Nanobody variants against an acyl carrier protein

The nanobody covers a patch of helices and a short connecting loop on an acyl carrier protein from Aurantimonadaceae. The surface mixes small nonpolar residues with charged ones and a phenylalanine. All structures and changes in binding here are computed predictions, not measurements.

Target sequence: MLTSAVDAASAEARAVVGPKVRAAIADILGVAKFEVTDGASLTNDLGADSLDLVEIAIELEGQFDVVLDDETVERAASVKDFVDAVMTCLARRAS

Starting nanobody: QVQLVETGGGLVQAGGSLRLSCAASGNITSLWNLGWFRQAPGKQRELVAAILYDGKTRYADSVKGRFTISRDNTKGSVYLQMNSLKPEDTAVYYCAADLAPGRYDDEVYWGRGTQVTVSS

Folding the sequences together gives this model.
């Protein structure tokens, strides 16, 4: 079944993408990388405002050569949301 | 490789003080930011304090004015002075460290934790 191979490839890609997304968020927000956990709230835990979210999105778009739509950025509540968004864009491009 | 070991936990009465220490071993020249987290039963692990490479500090609102983080870069150690302790501070306290930017290993390192119990 292709699902098992896709799941394994996605897990490997996430292991590469996740740290890069978290590092970008840490750099833009001026926090330690260890604070930037998947479940961390961008606003409540990490102190991001709406301009910071846009800045994060622009950085990730450049780093991964993807397009993150305005709705996705506007709805991003957690670090995981940005990781998932990048992963979704990369998966569409590979298909 | 970096290993982190916390010491200084224990039982203390409300209003009391404790000082936590975290010793790093291994390749300690690569340490960048250091911090303390805590986890109480049934709650998510939360940041208590961080001290960044450049000396900037961050504190959870619940501990501001009571806790002080500091570091000794020569020893690869980070400390948490906890004053005016409250029963709400009861938790397992974990040391955390990350590595300098641009290093191959982007992992975060955690200690095993030390129990702090504040009795009323």
């Amino acid at each position: 079944m292709l699902t098992s191979a896709v799941d394994a490839a996605s897990a490997e890609a996430r292991a590469v993408v996740g740290p890069k997304v978290r590092a970008a968020i840490a750099d833009i927000l001026g926090v330690a990388k260890f604070e930037v956990t998947d479940g961390a709230s961008l606003t409540n835990d990490l102190g991001a405002d709406s301009l910071d979210l846009v800045e994060i999105a622009i950085e990730l778009e450049g780093q991964f050569d993807v397009v993150l739509d305005d709705e996705t950025v506007e709805r991003a509540a957690s670090v995981k949301d940005f990781v998932d968004a990048v992963m979704t864009c990369l998966a569409r491009r590979a298909s | 490789q970096v290993q982190l070991v916390e010491t200084g936990g224990g039982l203390v009465q409300a209003g009391g003080s404790l000082r936590l220490s975290c010793a790093a071993s291994g390749n300690i020249t690569s340490l960048w930011n250091l911090g303390w987290f805590r986890q109480a039963p049934g709650k998510q692990r939360e940041l208590v304090a961080a001290i960044l490479y450049d000396g900037k500090t961050r504190y959870a609102d619940s501990v501001k004015g009571r806790f002080t983080i500091s570091r000794d870069n020569t020893k690869g150690s980070v400390y948490l002075q906890m004053n005016s302790l409250k029963p709400e501070d009861t938790a397992v306290y974990y040391c955390a460290a990350d590595l300098a930017p641009g290093r191959y290993d982007d992992e975060v390192y955690w200690g095993r934790g030390t129990q702090v119990t504040v009795s009323s």

Numbering runs sequentially along each chain, not by an antibody scheme, and residues belong to the binder unless marked as the target's. Each variant is made from the baseline, the best design so far.

Variant 1 is A50N+D98I+V108Q. A50 in CDR2 and D98 and V108 in CDR3 all lie against target F34, and D98 also touches target K33 and hydrogen-bonds to its backbone. Were the binder to take on these mutations, the predicted result would be a large loss of binding. No reliable pose emerges. Isoleucine cannot make the side-chain hydrogen bond, and larger polar groups may suit the ring poorly.

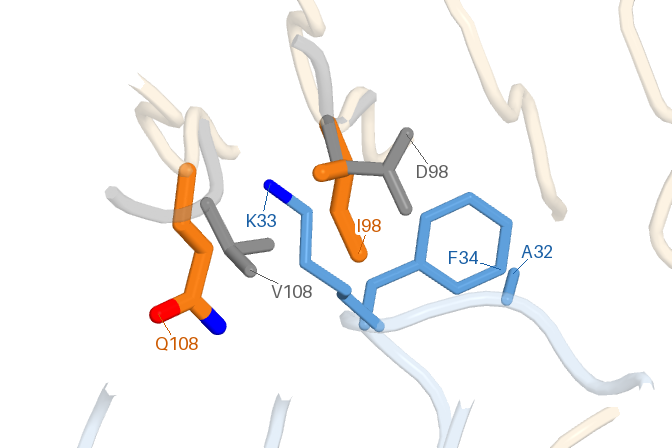
D98I and V108Q near target A32, K33 and F34, overlaid on the baseline pose, with old side chains gray, new ones orange and target residues blue. The close-ups each come from a single predicted structure, whose polar contacts are dashed; some don't hold up in repeat predictions, and the text doesn't count them.

Variant 2 is L34D+R58N+D98L. L34 in CDR1 grazes target F34, R58 in CDR2 touches target V31 and forms a salt bridge with target E35, and D98 bonds to the target backbone. The change seems to hurt badly in the prediction. The binder's placement becomes uncertain, plausibly because the salt bridge and hydrogen bond are removed together.

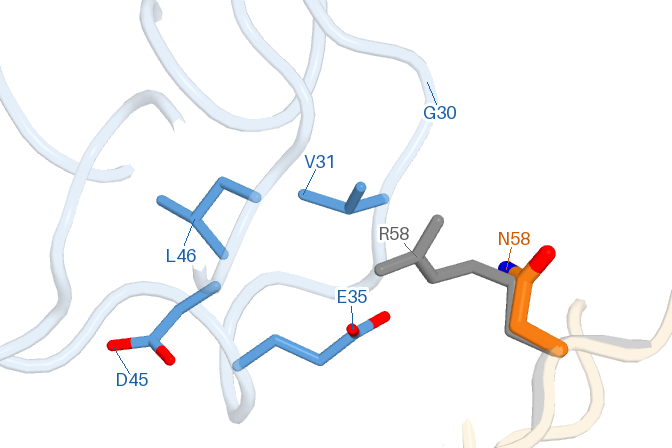
R58N on the baseline pose, near target V31, E35 and D45.

Variant 3 is A50H+A97W. A50 rests on target F34, which A97 in CDR3 only brushes. The pair leaves the modelled hold on the target far looser than the baseline's. There is no dependable structure, but two bulky rings replacing alanines may crowd the space around that phenylalanine.

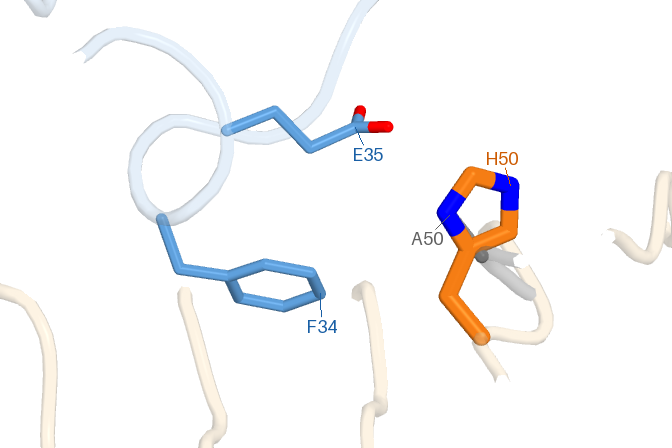
A50H beside target F34 and E35.

Variant 4, L34W+D106V, replaces a leucine at the edge of target F34 and a CDR3 aspartate paired with target K33. With these mutations, the expected result would be a loss of binding. The pose is unresolved; either the missing charge or the bulk of tryptophan could be responsible.

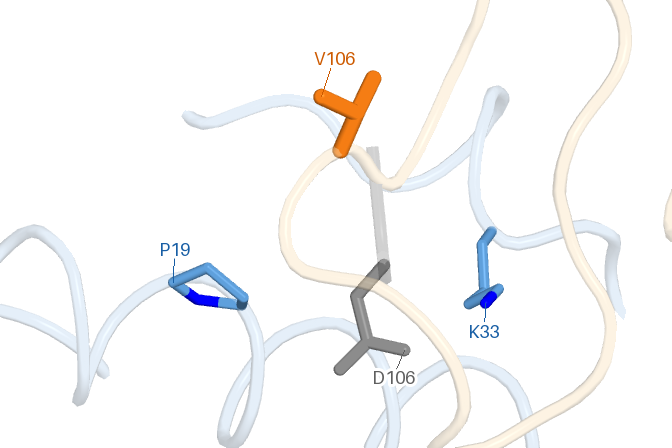
D106V on the baseline pose, near target P19 and K33.

Variant 5 is R58G+A96F. R58 meets target V31 and E35, and A96 in CDR3 sits against target F34. The change seems to hurt predicted binding severely. No convincing complex forms. Glycine gives up the salt bridge, and the new ring probably competes for room with the target's own.

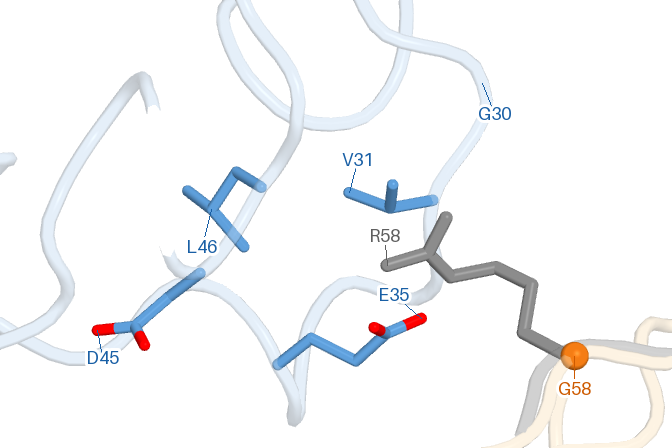
R58G on the baseline pose, near target V31, E35 and D45.

Variant 6, L34I+G35T, alters CDR1 neighbours that only skim target F34. It leaves the computed hold much looser than the baseline's. The binder finds no settled position. Branching close to the backbone may distort this strand or take space from the target ring.

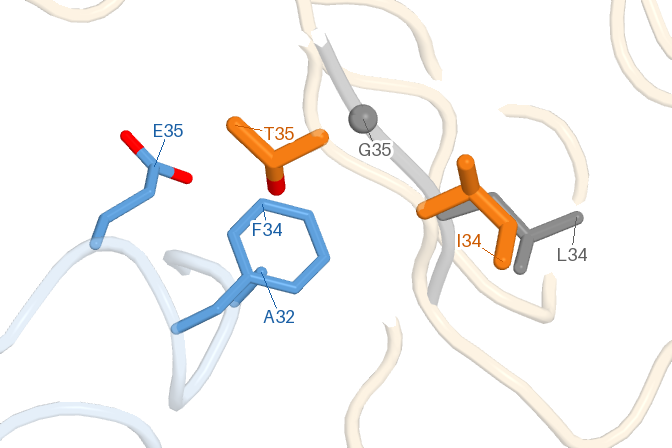
L34I and G35T on the baseline pose, near target A32, F34 and E35.

Variant 7 is N33G+Y104P. N33 in CDR1 lies against target A32 and F34, while Y104 in CDR3 has no lasting contact. Were the binder to adopt both, the result would be an improvement in predicted binding. G33 just grazes its old partners, and P104 brushes target A23. W32 gains a hydrogen bond to the backbone of target V31, A50 reaches target E35 and D98 reaches target A32, while L47 and R58 lose some packing. Glycine may let the target loop settle differently, and proline may stiffen CDR3, but their effects cannot be separated. Both enter the baseline.

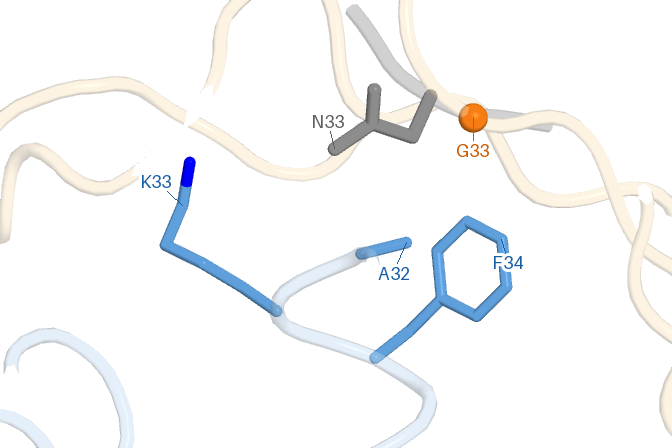
N33G beside target A32, K33 and F34.

Variant 8 is G35V+L52Y. G35 is at the fringe of target F34, and L52 in CDR2 covers target V31 and A32. The change seems to hurt greatly in the model. No trustworthy pose remains. Both side chains grow, so crowding against the target is a reasonable guess.

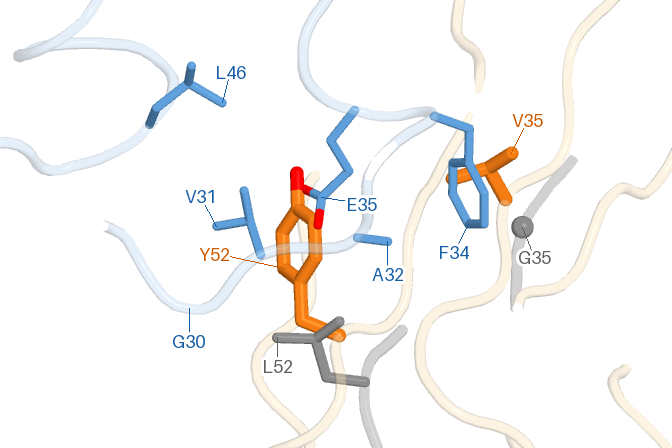
G35V and L52Y on the baseline pose, near target V31, A32 and F34.

Variant 9 is G102N+R103E, in CDR3. G102 lightly touches target A23 and D27, and R103 skims target A23 and K33. The pair leaves the predicted hold looser than the baseline's. N102 has no stable contact, and E103 only brushes target K33. P101 gains packing and D98 bonds to the backbone of target F34, but W32 loses its hydrogen bond and D98 loses a salt bridge with target K33. Replacing the flexible glycine may reshape CDR3 unfavourably.

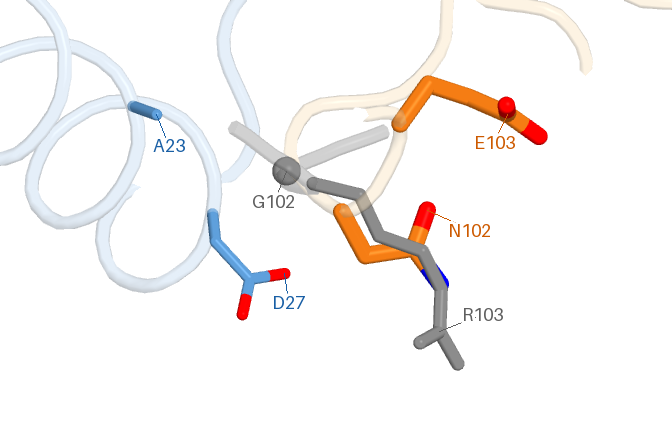
G102N and R103E near target A23 and D27.

Variant 10 is L52I+D105T. L52 rests on target V31 and A32, and D105 in CDR3 has no consistent partner. With both in place, the computed result would be an improvement in binding. I52 extends its packing to target G30, and the T105 backbone hydrogen-bonds to target K33. W32, L47 and R58 gain packing, although D98 and V108 lose some and the D98 salt bridge goes. Isoleucine's shape may fit the target loop more closely, and CDR3 may wrap the lysine better. Both mutations are carried forward.

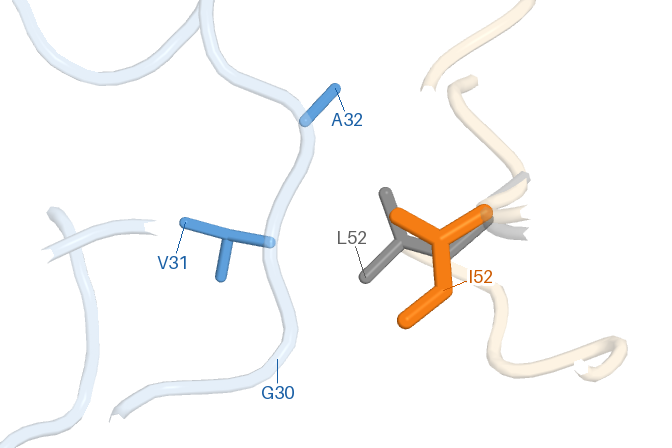
L52I beside target G30, V31 and A32, with the old binder overlaid on the new pose.

Variant 11, I52L+P104Y, restores two starting residues. I52 spans target G30 through A32, and P104 now lies against target K20. The change seems to hurt modelled binding. L52 keeps only target A32, Y104 has no steady partner, and W32 loses its hydrogen bond. The D98 salt bridge returns, but apparently does not make up for the thinner coverage.

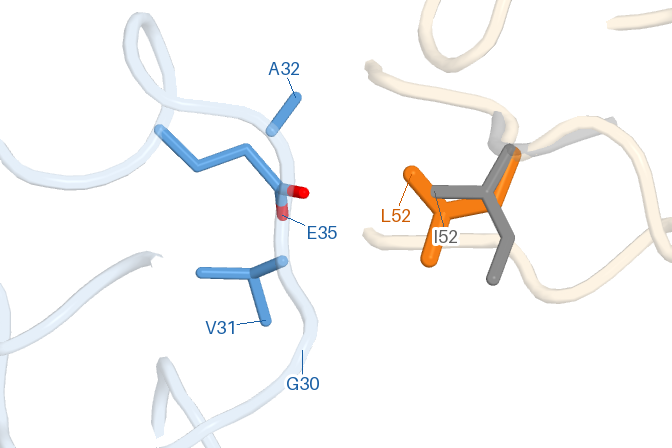
I52L beside target G30, V31 and A32, with the old binder overlaid on the new pose.

Variant 12 is L34E+D106E. L34 grazes target F34, while D106 now touches target P19 and forms a salt bridge with target R22. The pair leaves the expected hold far looser than the baseline's. E34 still grazes the ring, but E106 merely brushes target K33, and D98, L99 and T105 lose hydrogen bonds. The longer acid may unsettle CDR3, or a charge at the usually inward-facing position 34 may disturb the nanobody core.

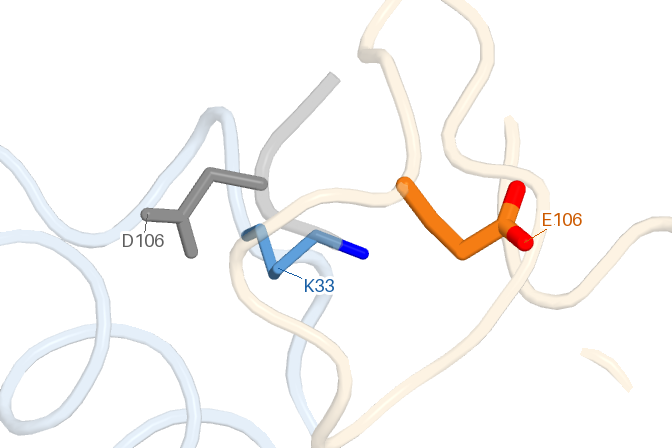
D106E near target K33, with the old binder overlaid on the new pose.

Variant 13 is K56A+D98N. K56 in CDR2 bonds to the backbone of target L29 and touches target G30, and D98 bonds to the backbone of target K33 and F34. Were the binder to take these on, the predicted result would be a large loss of binding. The pose is undetermined. Alanine cannot replace the lysine's bond, and neutral asparagine probably accepts backbone hydrogen bonds less well than aspartate.

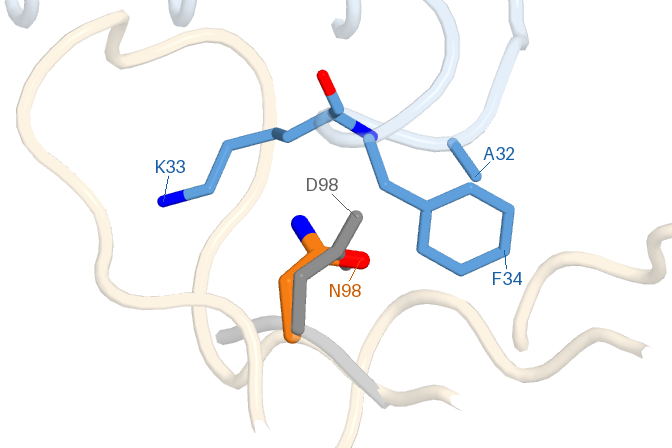
D98N on the baseline pose, near target A32, K33 and F34.

Variant 14, D98T+D106E, changes the aspartate on the backbone of target K33 and F34 and the one paired with target R22. The change seems to hurt predicted binding heavily. No clear binding arrangement appears. Both replacements are polar, which suggests that reach and geometry matter at one or both sites.

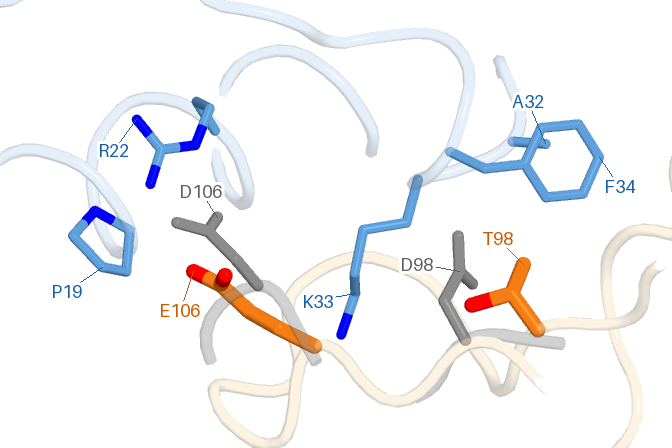
D98T and D106E near target P19, R22, K33 and F34.

Variant 15 is L99I+P101Y+D106S, all in CDR3. The L99 backbone bonds to target K33, P101 lies on target A23 and D27, and D106 meets target P19 and R22. Together they leave the modelled hold much looser than the baseline's. I99 and Y101 keep no stable contact, S106 only skims target K33, and even W32 and I52 lose packing. A disturbed CDR3 may be shifting the whole binder.

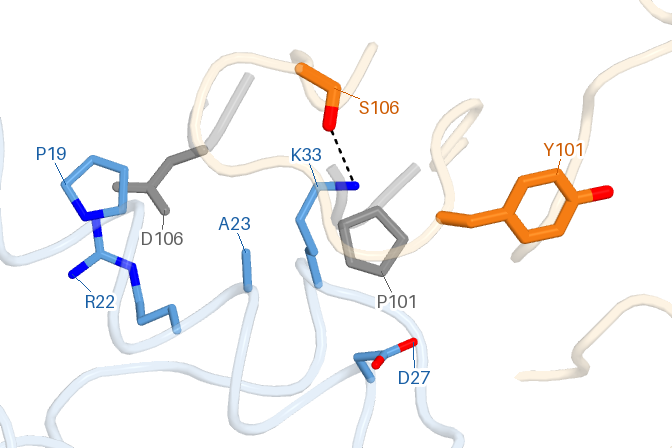
P101Y and D106S near target P19, R22, A23, D27 and K33.

Variant 16 is A50S+T57A+R103E. A50 touches target F34 and E35, T57 in CDR2 has no regular contact, and the R103 backbone bonds to target K33. Were the binder to adopt all three, the expected result would be an improvement in binding. S50 stays against the ring and adds a hydrogen bond to target E35, A57 remains unengaged, E103 keeps the backbone bond, and W32 loses some packing. The small hydroxyl is a plausible source of the gain, though it is not tested alone. R103E also appears in variant 9, so it is evidently tolerated in some settings. All three join the baseline.

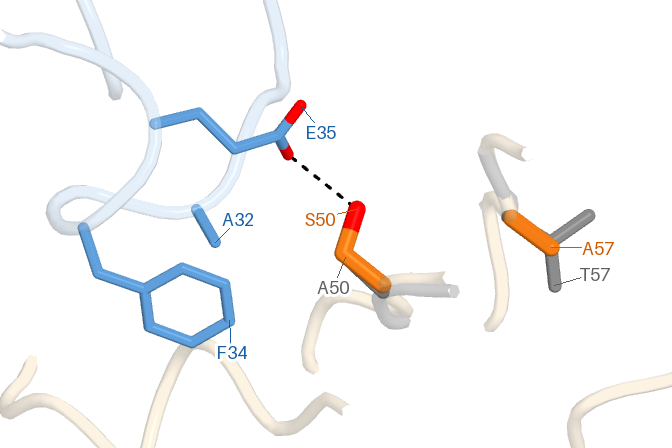
A50S and T57A near target A32, F34 and E35.

Variant 17 is D98N+D106G. D98 holds the backbone of target K33 and F34, and D106 contacts target P19 and R22. The change seems to hurt computed binding sharply. The binder cannot be placed with confidence, probably because CDR3 loses both carboxylates that tie it to the target.

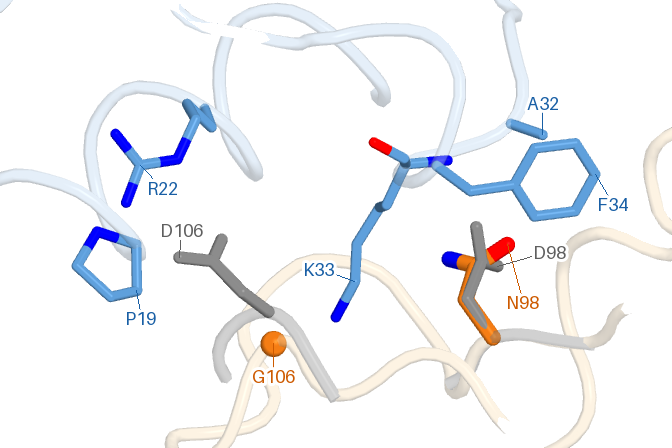
D98N and D106G on the baseline pose, near target P19, R22, K33 and F34.

Variant 18 is L34M+I52L+T105S. L34 brushes target F34, I52 covers target G30 through A32, and the T105 backbone bonds to target K33. These mutations leave the predicted hold looser than the baseline's. The new residues keep the same contacts, so those do not explain the drop. The cause may be indirect, since W32 loses its hydrogen bond and P101 no longer rests on target A23.

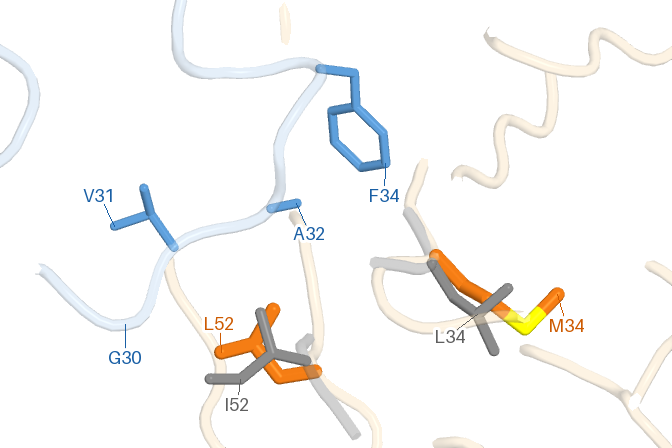
I52L and L34M near target G30, V31, A32 and F34.

Variant 19 is A97V+P101A. A97 grazes target F34, and P101 lies against target A23 and D27. With this pair, the modelled result would be a loss of binding. V97 still only grazes the ring and A101 retains just target D27, although W32 gains contact with target A32. Losing proline's stiffness and its coverage of the helix may be the cost.

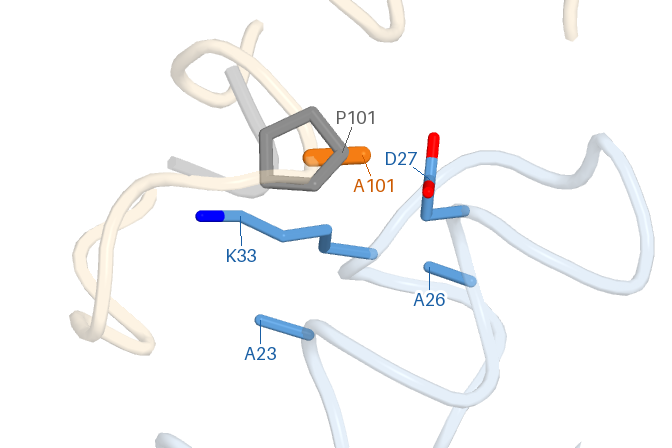
P101A near target A23, A26, D27 and K33.

The best design is variant 16, which carries N33G+A50S+L52I+T57A+R103E+Y104P+D105T. It is predicted to bind far better than the start, with a confidently modelled interface.

Final sequence: QVQLVETGGGLVQAGGSLRLSCAASGNITSLWGLGWFRQAPGKQRELVASIIYDGKARYADSVKGRFTISRDNTKGSVYLQMNSLKPEDTAVYYCAADLAPGEPTDEVYWGRGTQVTVSS

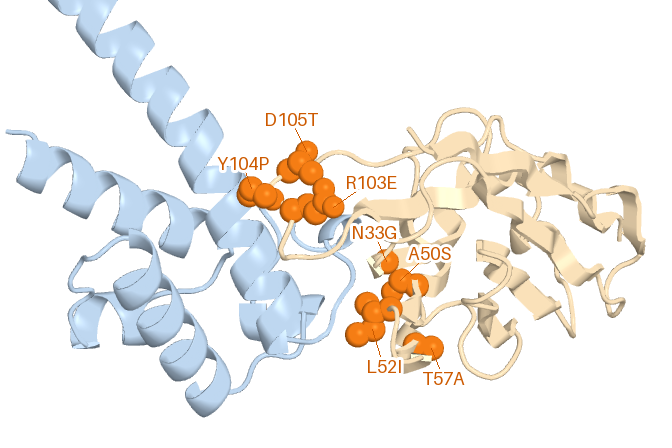
The final complex, with the target pale blue, the binder pale orange and side chains that differ from the start as orange spheres.

The predictions favor a binder that leaves room for target F34, surrounding it with F37, S50, A96, D98 and V108, with glycines nearby at 33 and 35. Target E35 takes a hydrogen bond from the small S50 and a salt bridge from R58. Along the target loop, they favor isoleucine at 52, with W32 and K56 bonding to the target backbone.

In CDR3, they favor aspartate at 98 for the target backbone and at 106 for target R22, prolines at 101 and 104 against the helix, and a loop shape that offers the backbone of 99, 100, 103 and 105 to target K33. They argue against bulk at 35, 50, 96 or 97, replacing L34 or R58, and even conservative substitutes for the two aspartates. Because every variant combines mutations, these single-position preferences remain inferences.